Side chains at the interface of a minibinder and a SnoaL-like protein

The binder covered a mostly helical surface near the N-terminus of its target, a SnoaL-like domain-containing protein. On this surface, alanines and leucines lay among charged aspartate, glutamate and arginine side chains, and the 83-residue minibinder faced them with its strands and nearby loops. All structures and binding effects described here were computed, not measured.

Target sequence: MTRATQRDLVAEYFAGFRAGDHARILATLTDDVEWVIHGHRTTRGRAEFDGEIENPAFTGSPRLDVERVHEDGPVVVVTGEGRGVSVEHGPFRFAFNDLFTFRDGLIARVDSYVVPLGAAGS

Starting binder sequence: SFYFSVRIKSEEERRELERVIERFAKEHGVSIAAYLEVKGGNGVAAIFFFDDENVDLLIEFLEELLRINPEVREALERARRRR

Here is the predicted structure of the unmutated complex.
Amino acid sequence: MTRATQRDLVAEYFAGFRAGDHARILATLTDDVEWVIHGHRTTRGRAEFDGEIENPAFTGSPRLDVERVHEDGPVVVVTGEGRGVSVEHGPFRFAFNDLFTFRDGLIARVDSYVVPLGAAGS
Amino acid sequence: SFYFSVRIKSEEERRELERVIERFAKEHGVSIAAYLEVKGGNGVAAIFFFDDENVDLLIEFLEELLRINPEVREALERARRRR
């Protein structure tokens, strides 16, 4: 069913991050995608997005546990919890919220909010 | 959705694949997303076919791509197992 493609694209987006599969992630995005990583930086276009997929402060691909998915028109909101390994500090937990804005059936904008959990007192 | 990726070797192959993808999507009214890149002798095509409940149409799509890129055969075999 073609109308389920927004949720399917978001699922593939996260599958790509879990697998470290850059091409899989980039295929879900428009050419001019904007990624607003709130409190950090904004990227424009697939090339800049690709540069932010890997973070040298961390090792490996993140573990991302999606907990909630909400859809309203061209917008999909995902919340969940993640885990990674900081090069400097070891295992690291975070809560995340990603707002996906669609245009022409692809992700045109991602607003990411990342909140550290337990980094100071796990 | 049905996801697959293949290696691609030239800008000519990239253009051929893109042409088929665009035509097939318009001709059949199906949703296909793709990312294709060729850099420094290494290329990749990552392709999603979203209307994969229509297995016959998915197979037709893959058969067309197979004429261009032999690595599509693995994806075609996976799709045929869904019948």

Each design made one replacement in the template, meaning the best binder up to that point, beginning with the starting sequence. Replaced residues always belonged to the binder.

Design 1. With Y35->V, predicted binding came out weaker than for the template. On strand 2, Y35 had rested against target A23, L26, A27 and R46, whereas the valine variant could not be placed reliably. A short, branched side chain probably could not span that patch, and tyrosine stayed.

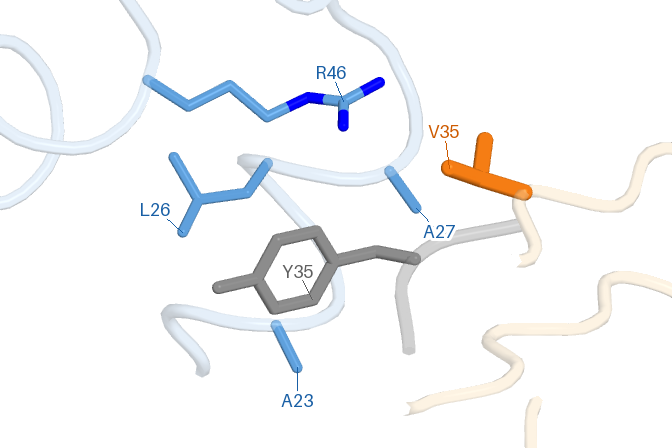
Y35->V is shown with the old side chain in gray, the new one in orange, and target A23, L26, A27 and R46 in blue. Dashes in these pictures mark polar contacts in a single prediction; only those that persist from model to model count as bonds in the text.

Design 2. F48->R was predicted to weaken binding and was dropped. F48, on strand 3, had lain against target E12, R24, A27 and T28. No dependable complex emerged with arginine, whose charge may have been poorly accommodated beside target A27 and R24, despite the acidic E12 nearby.

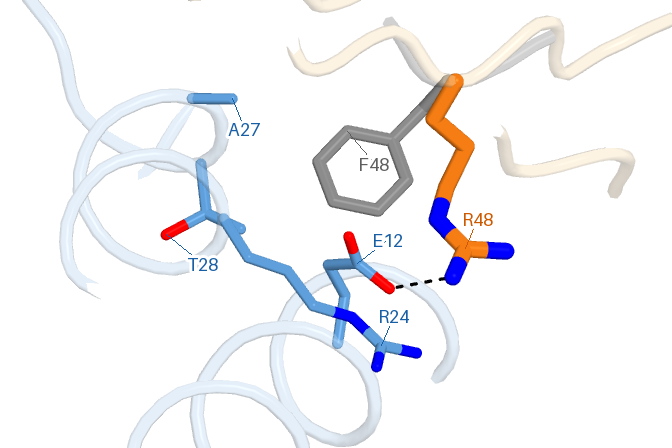
F48->R is shown with target E12, R24, A27 and T28.

Design 3. The S5->K mutant was expected to bind more avidly than the template. Serine at this strand 1 position had made no lasting contact, while lysine formed a salt bridge with target D21. Its length and positive charge likely explained the gain, and this design became the template.

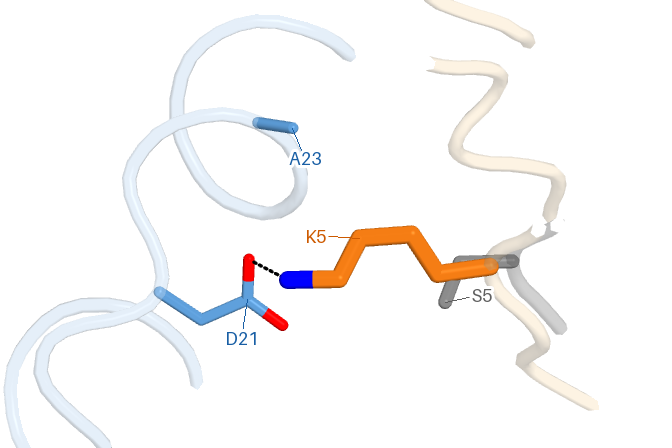
S5->K is shown beside target D21 and A23.

Design 4. With A34->L, computed binding came out far weaker. A34, on strand 2, had only grazed target A27 and R46, and the variant had no trustworthy bound arrangement. Leucine may have crowded the interface or the binder's own fold, but such faint contacts could not settle the cause. Alanine was retained.

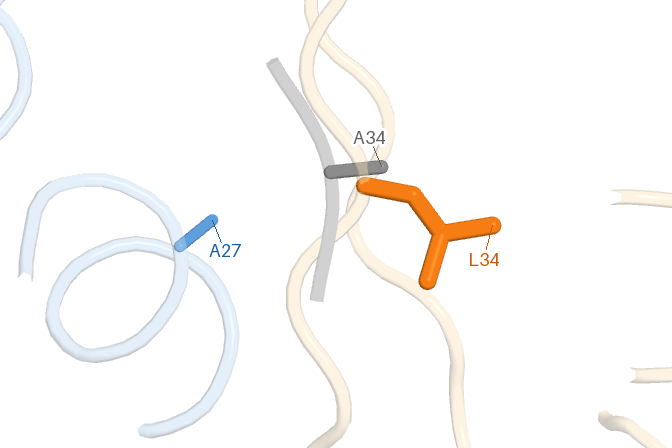
The A34->L variant is laid onto the earlier design's pose, beside target A27.

Design 5. K5->N was predicted to weaken binding, so lysine stayed. K5 had paired with target D21, and the asparagine variant could not be positioned with confidence. Like serine, asparagine is short and neutral, which supported the idea that reach and charge mattered here.

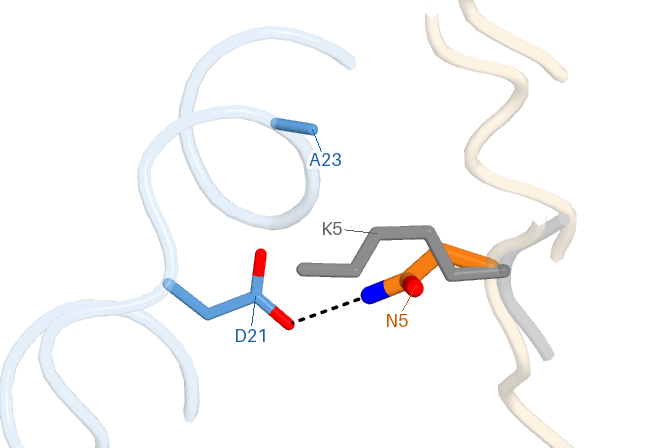
K5->N is shown with target D21 and A23.

Design 6. The A33->V mutant was expected to bind more tightly and became the template. On strand 2, alanine had brushed target L9, A27 and L106, while valine brushed only A27 and L106. These contacts did not explain the gain, although valine's preference for strands might have steadied the binder.

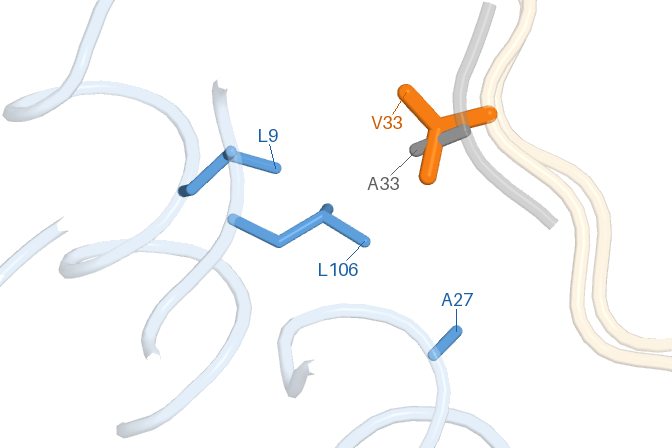
A33->V is shown near target L9, A27 and L106.

Design 7. With F50->Y, modelled binding came out weaker than for the template. From its loop, F50 had nestled against target A4, D8 and L9. Tyrosine kept A4 and D8 but lost L9, perhaps because accommodating its polar hydroxyl shifted the ring away from the leucine. Phenylalanine was kept.

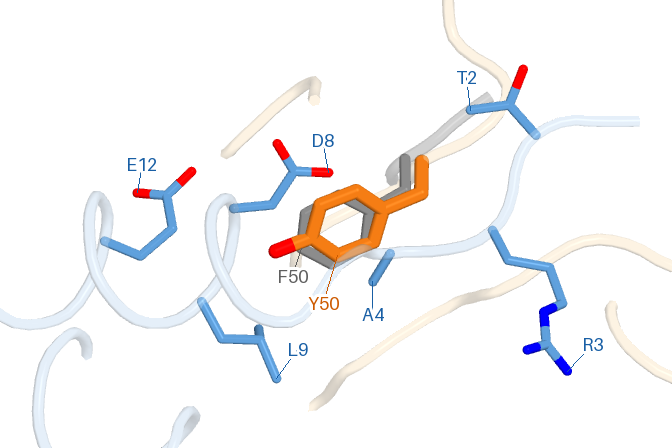
F50->Y is shown with target T2, R3, A4, D8, L9 and E12.

Design 8. F48->D was predicted to weaken binding greatly and was set aside. In this template the ring had met target E12, R24 and A27, but aspartate yielded no reliable complex. It removed a broad nonpolar surface and probably brought a negative charge close to that of target E12.

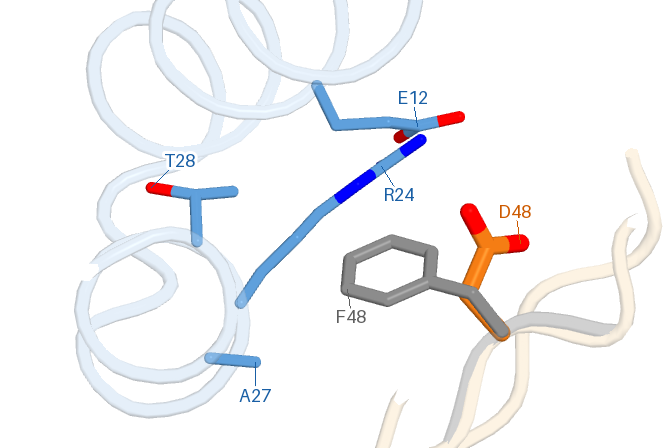
The F48->D variant is overlaid on the earlier design's pose, with target E12, R24, A27 and T28.

Design 9. The Y3->E mutant was expected to bind far less avidly, leaving the template unchanged. Y3, on strand 1, had hydrogen-bonded to target D21 and leaned on target R24. The variant's placement was uncertain, but glutamate offered neither a ring nor a hydroxyl donor, and D21 may have repelled it.

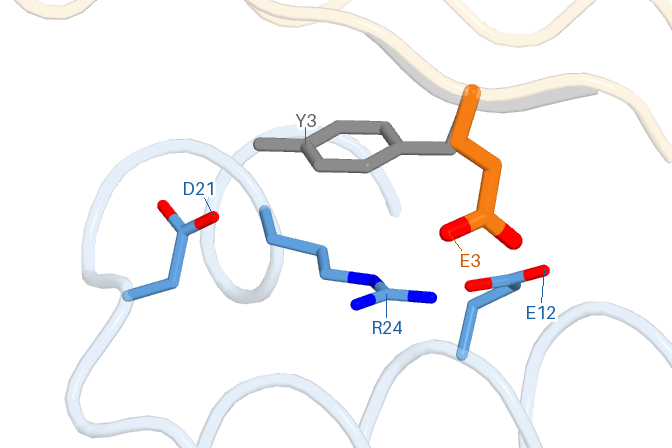
The Y3->E variant is laid onto the earlier design's pose, with target E12, D21 and R24.

Design 10. With K5->R, predicted binding came out about equal to the template's. Lysine had both pressed against target D21 and formed a salt bridge with it, and arginine preserved the bridge. Either long, positive side chain apparently served, and lysine was carried forward.

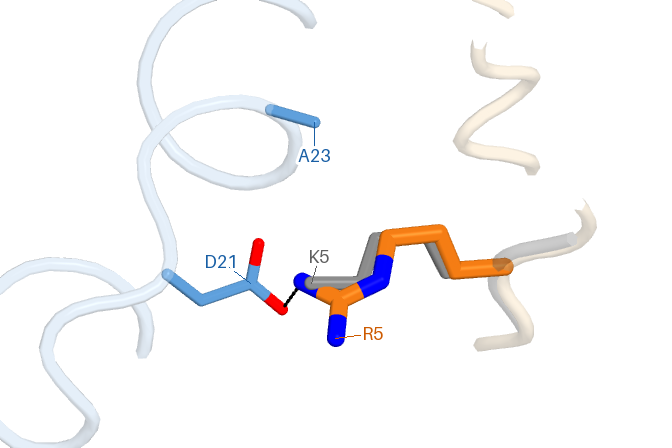
K5->R is shown beside target D21 and A23.

Design 11. Y3->D was predicted to weaken binding sharply, and tyrosine stayed. Where Y3 had engaged target D21 and R24, aspartate left the complex poorly defined. As with glutamate, the likely costs were the missing ring and an acid placed near another acid.

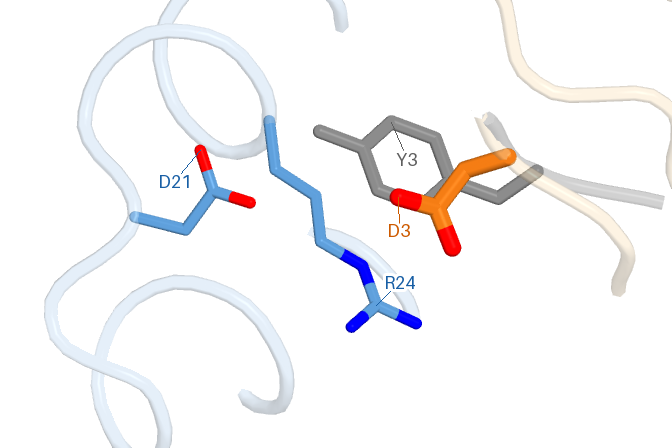
Y3->D is shown with target D21 and R24.

Design 12. The A46->I mutant was expected to bind far less tightly and was not kept. On strand 3, alanine had sat against target A23, and isoleucine reached A27 as well. However, binder Y35 lost its contacts with target A23 and L26, and binder V44 also lost A23. The extra bulk seemed to prop its neighbors away from the helix, so a local gain in contact came at a wider cost.

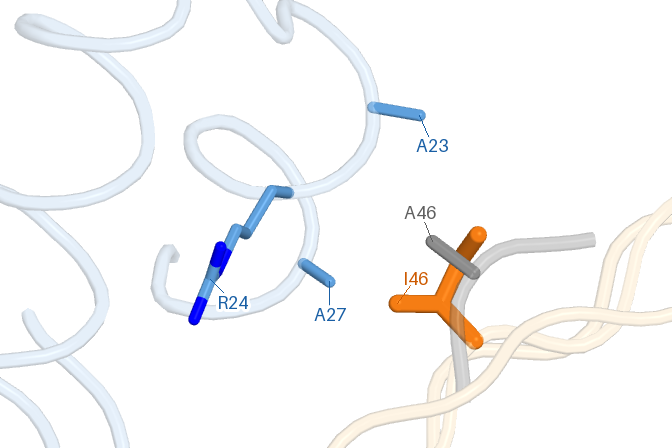
A46->I is shown with target A23, R24 and A27.

Design 13. With Y3->I, computed binding came out far weaker, and the template stood. Tyrosine's hydrogen bond to target D21 and contact with target R24 gave way to an uncertain binding arrangement. Because isoleucine is uncharged, repulsion could not explain every loss at this position. The flat ring, the hydroxyl or both probably mattered.

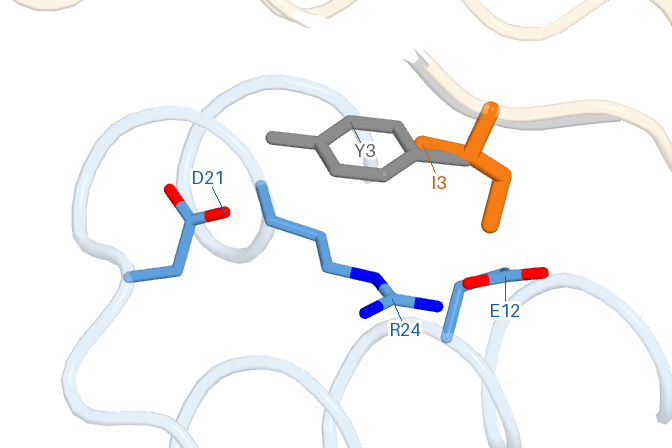
The Y3->I variant is overlaid on the earlier design's pose, with target E12, D21 and R24.

Design 14. F48->I was predicted to strengthen binding greatly, making this design the template. Phenylalanine had touched target E12, R24 and A27, while isoleucine kept only E12. Elsewhere, binder Y3 gained packing against target D21, and binder V33 settled onto target A27 and L106. A smaller side chain that remained nonpolar may have let the surrounding strands sit closer.

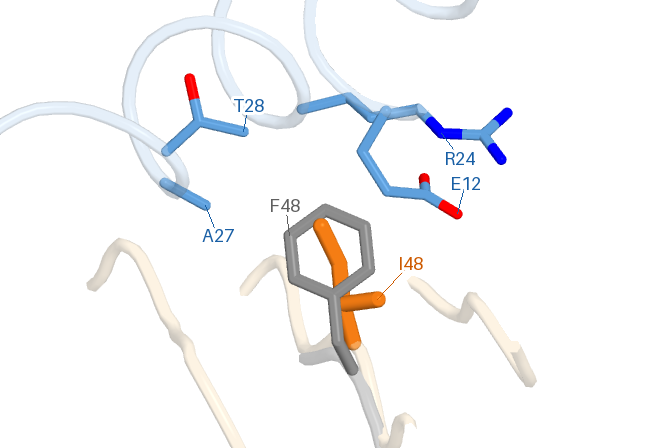
F48->I is shown with target E12, R24, A27 and T28.

Design 15. The E53->S mutant was expected to bind much as the template did. The loop glutamate had only skimmed target T2, and serine made no persistent contact. This peripheral position seemed to contribute little, and glutamate remained.

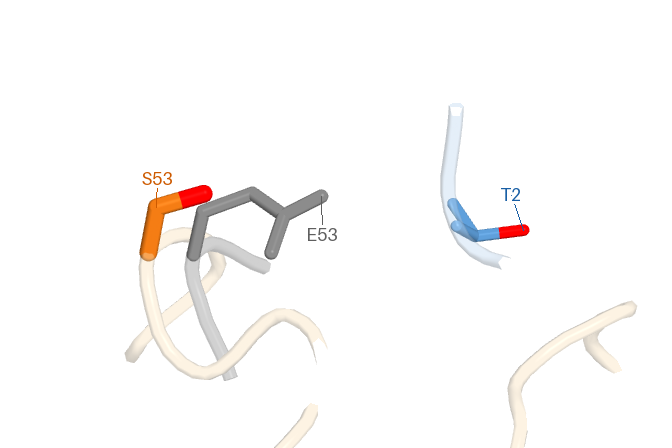
E53->S is shown near target T2.

Design 16. With I48->N, modelled binding came out weaker, so isoleucine was retained. Asparagine kept the contact with target E12 and added a hydrogen bond to it, while binder K5 gained packing against target D21. These additions may not have repaid the cost of stripping water from a polar amide.

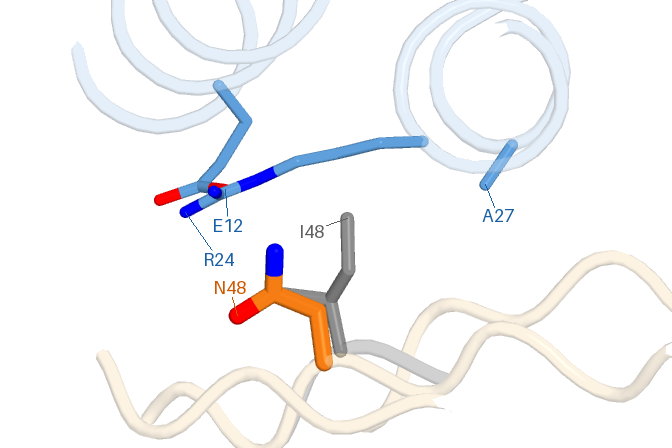
I48->N is shown with target E12, R24 and A27.

The best design overall was design 14, which carried S5->K + A33->V + F48->I. It was predicted to bind far more strongly than the starting binder, and its interface was modelled with confidence.

Final binder sequence: SFYFKVRIKSEEERRELERVIERFAKEHGVSIVAYLEVKGGNGVAAIIFFDDENVDLLIEFLEELLRINPEVREALERARRRR

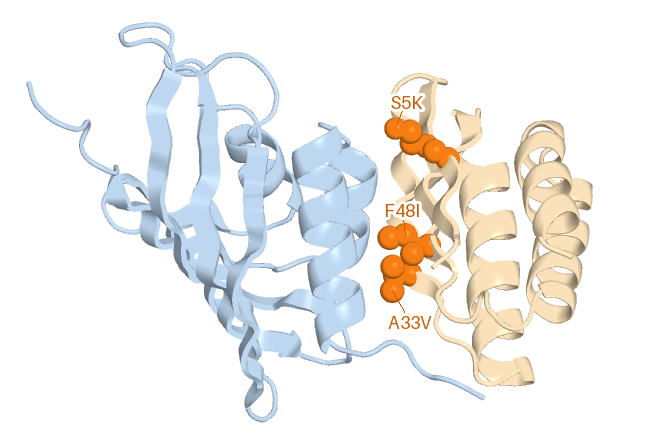
The whole final complex is shown with the target in pale blue, the binder in pale orange, and the side chains that differ from the start as orange spheres.

On the binder's first strand, the predictions favored tyrosine at position 3, against target D21 and R24, and lysine or arginine at 5, paired with D21. On the second, they favored valine at 33, against target L9, A27 and L106, and tyrosine at 35, spanning target A23, L26, A27 and R46. Compact, nonpolar isoleucine did best at 48, beside target E12, and phenylalanine was preferred to tyrosine at 50, over target A4, D8, L9 and E12. Binder S1, S31 and D51 added loop contacts but were never varied.

The predictions argued against enlarging the alanines at binder positions 34 and 46, giving up the tyrosines at 3 and 35, using a short neutral residue at 5, or placing a charged or polar one at 48. Overall, they favored a positive charge within reach of target D21, and side chains sized to let their neighbors lie close against the helices.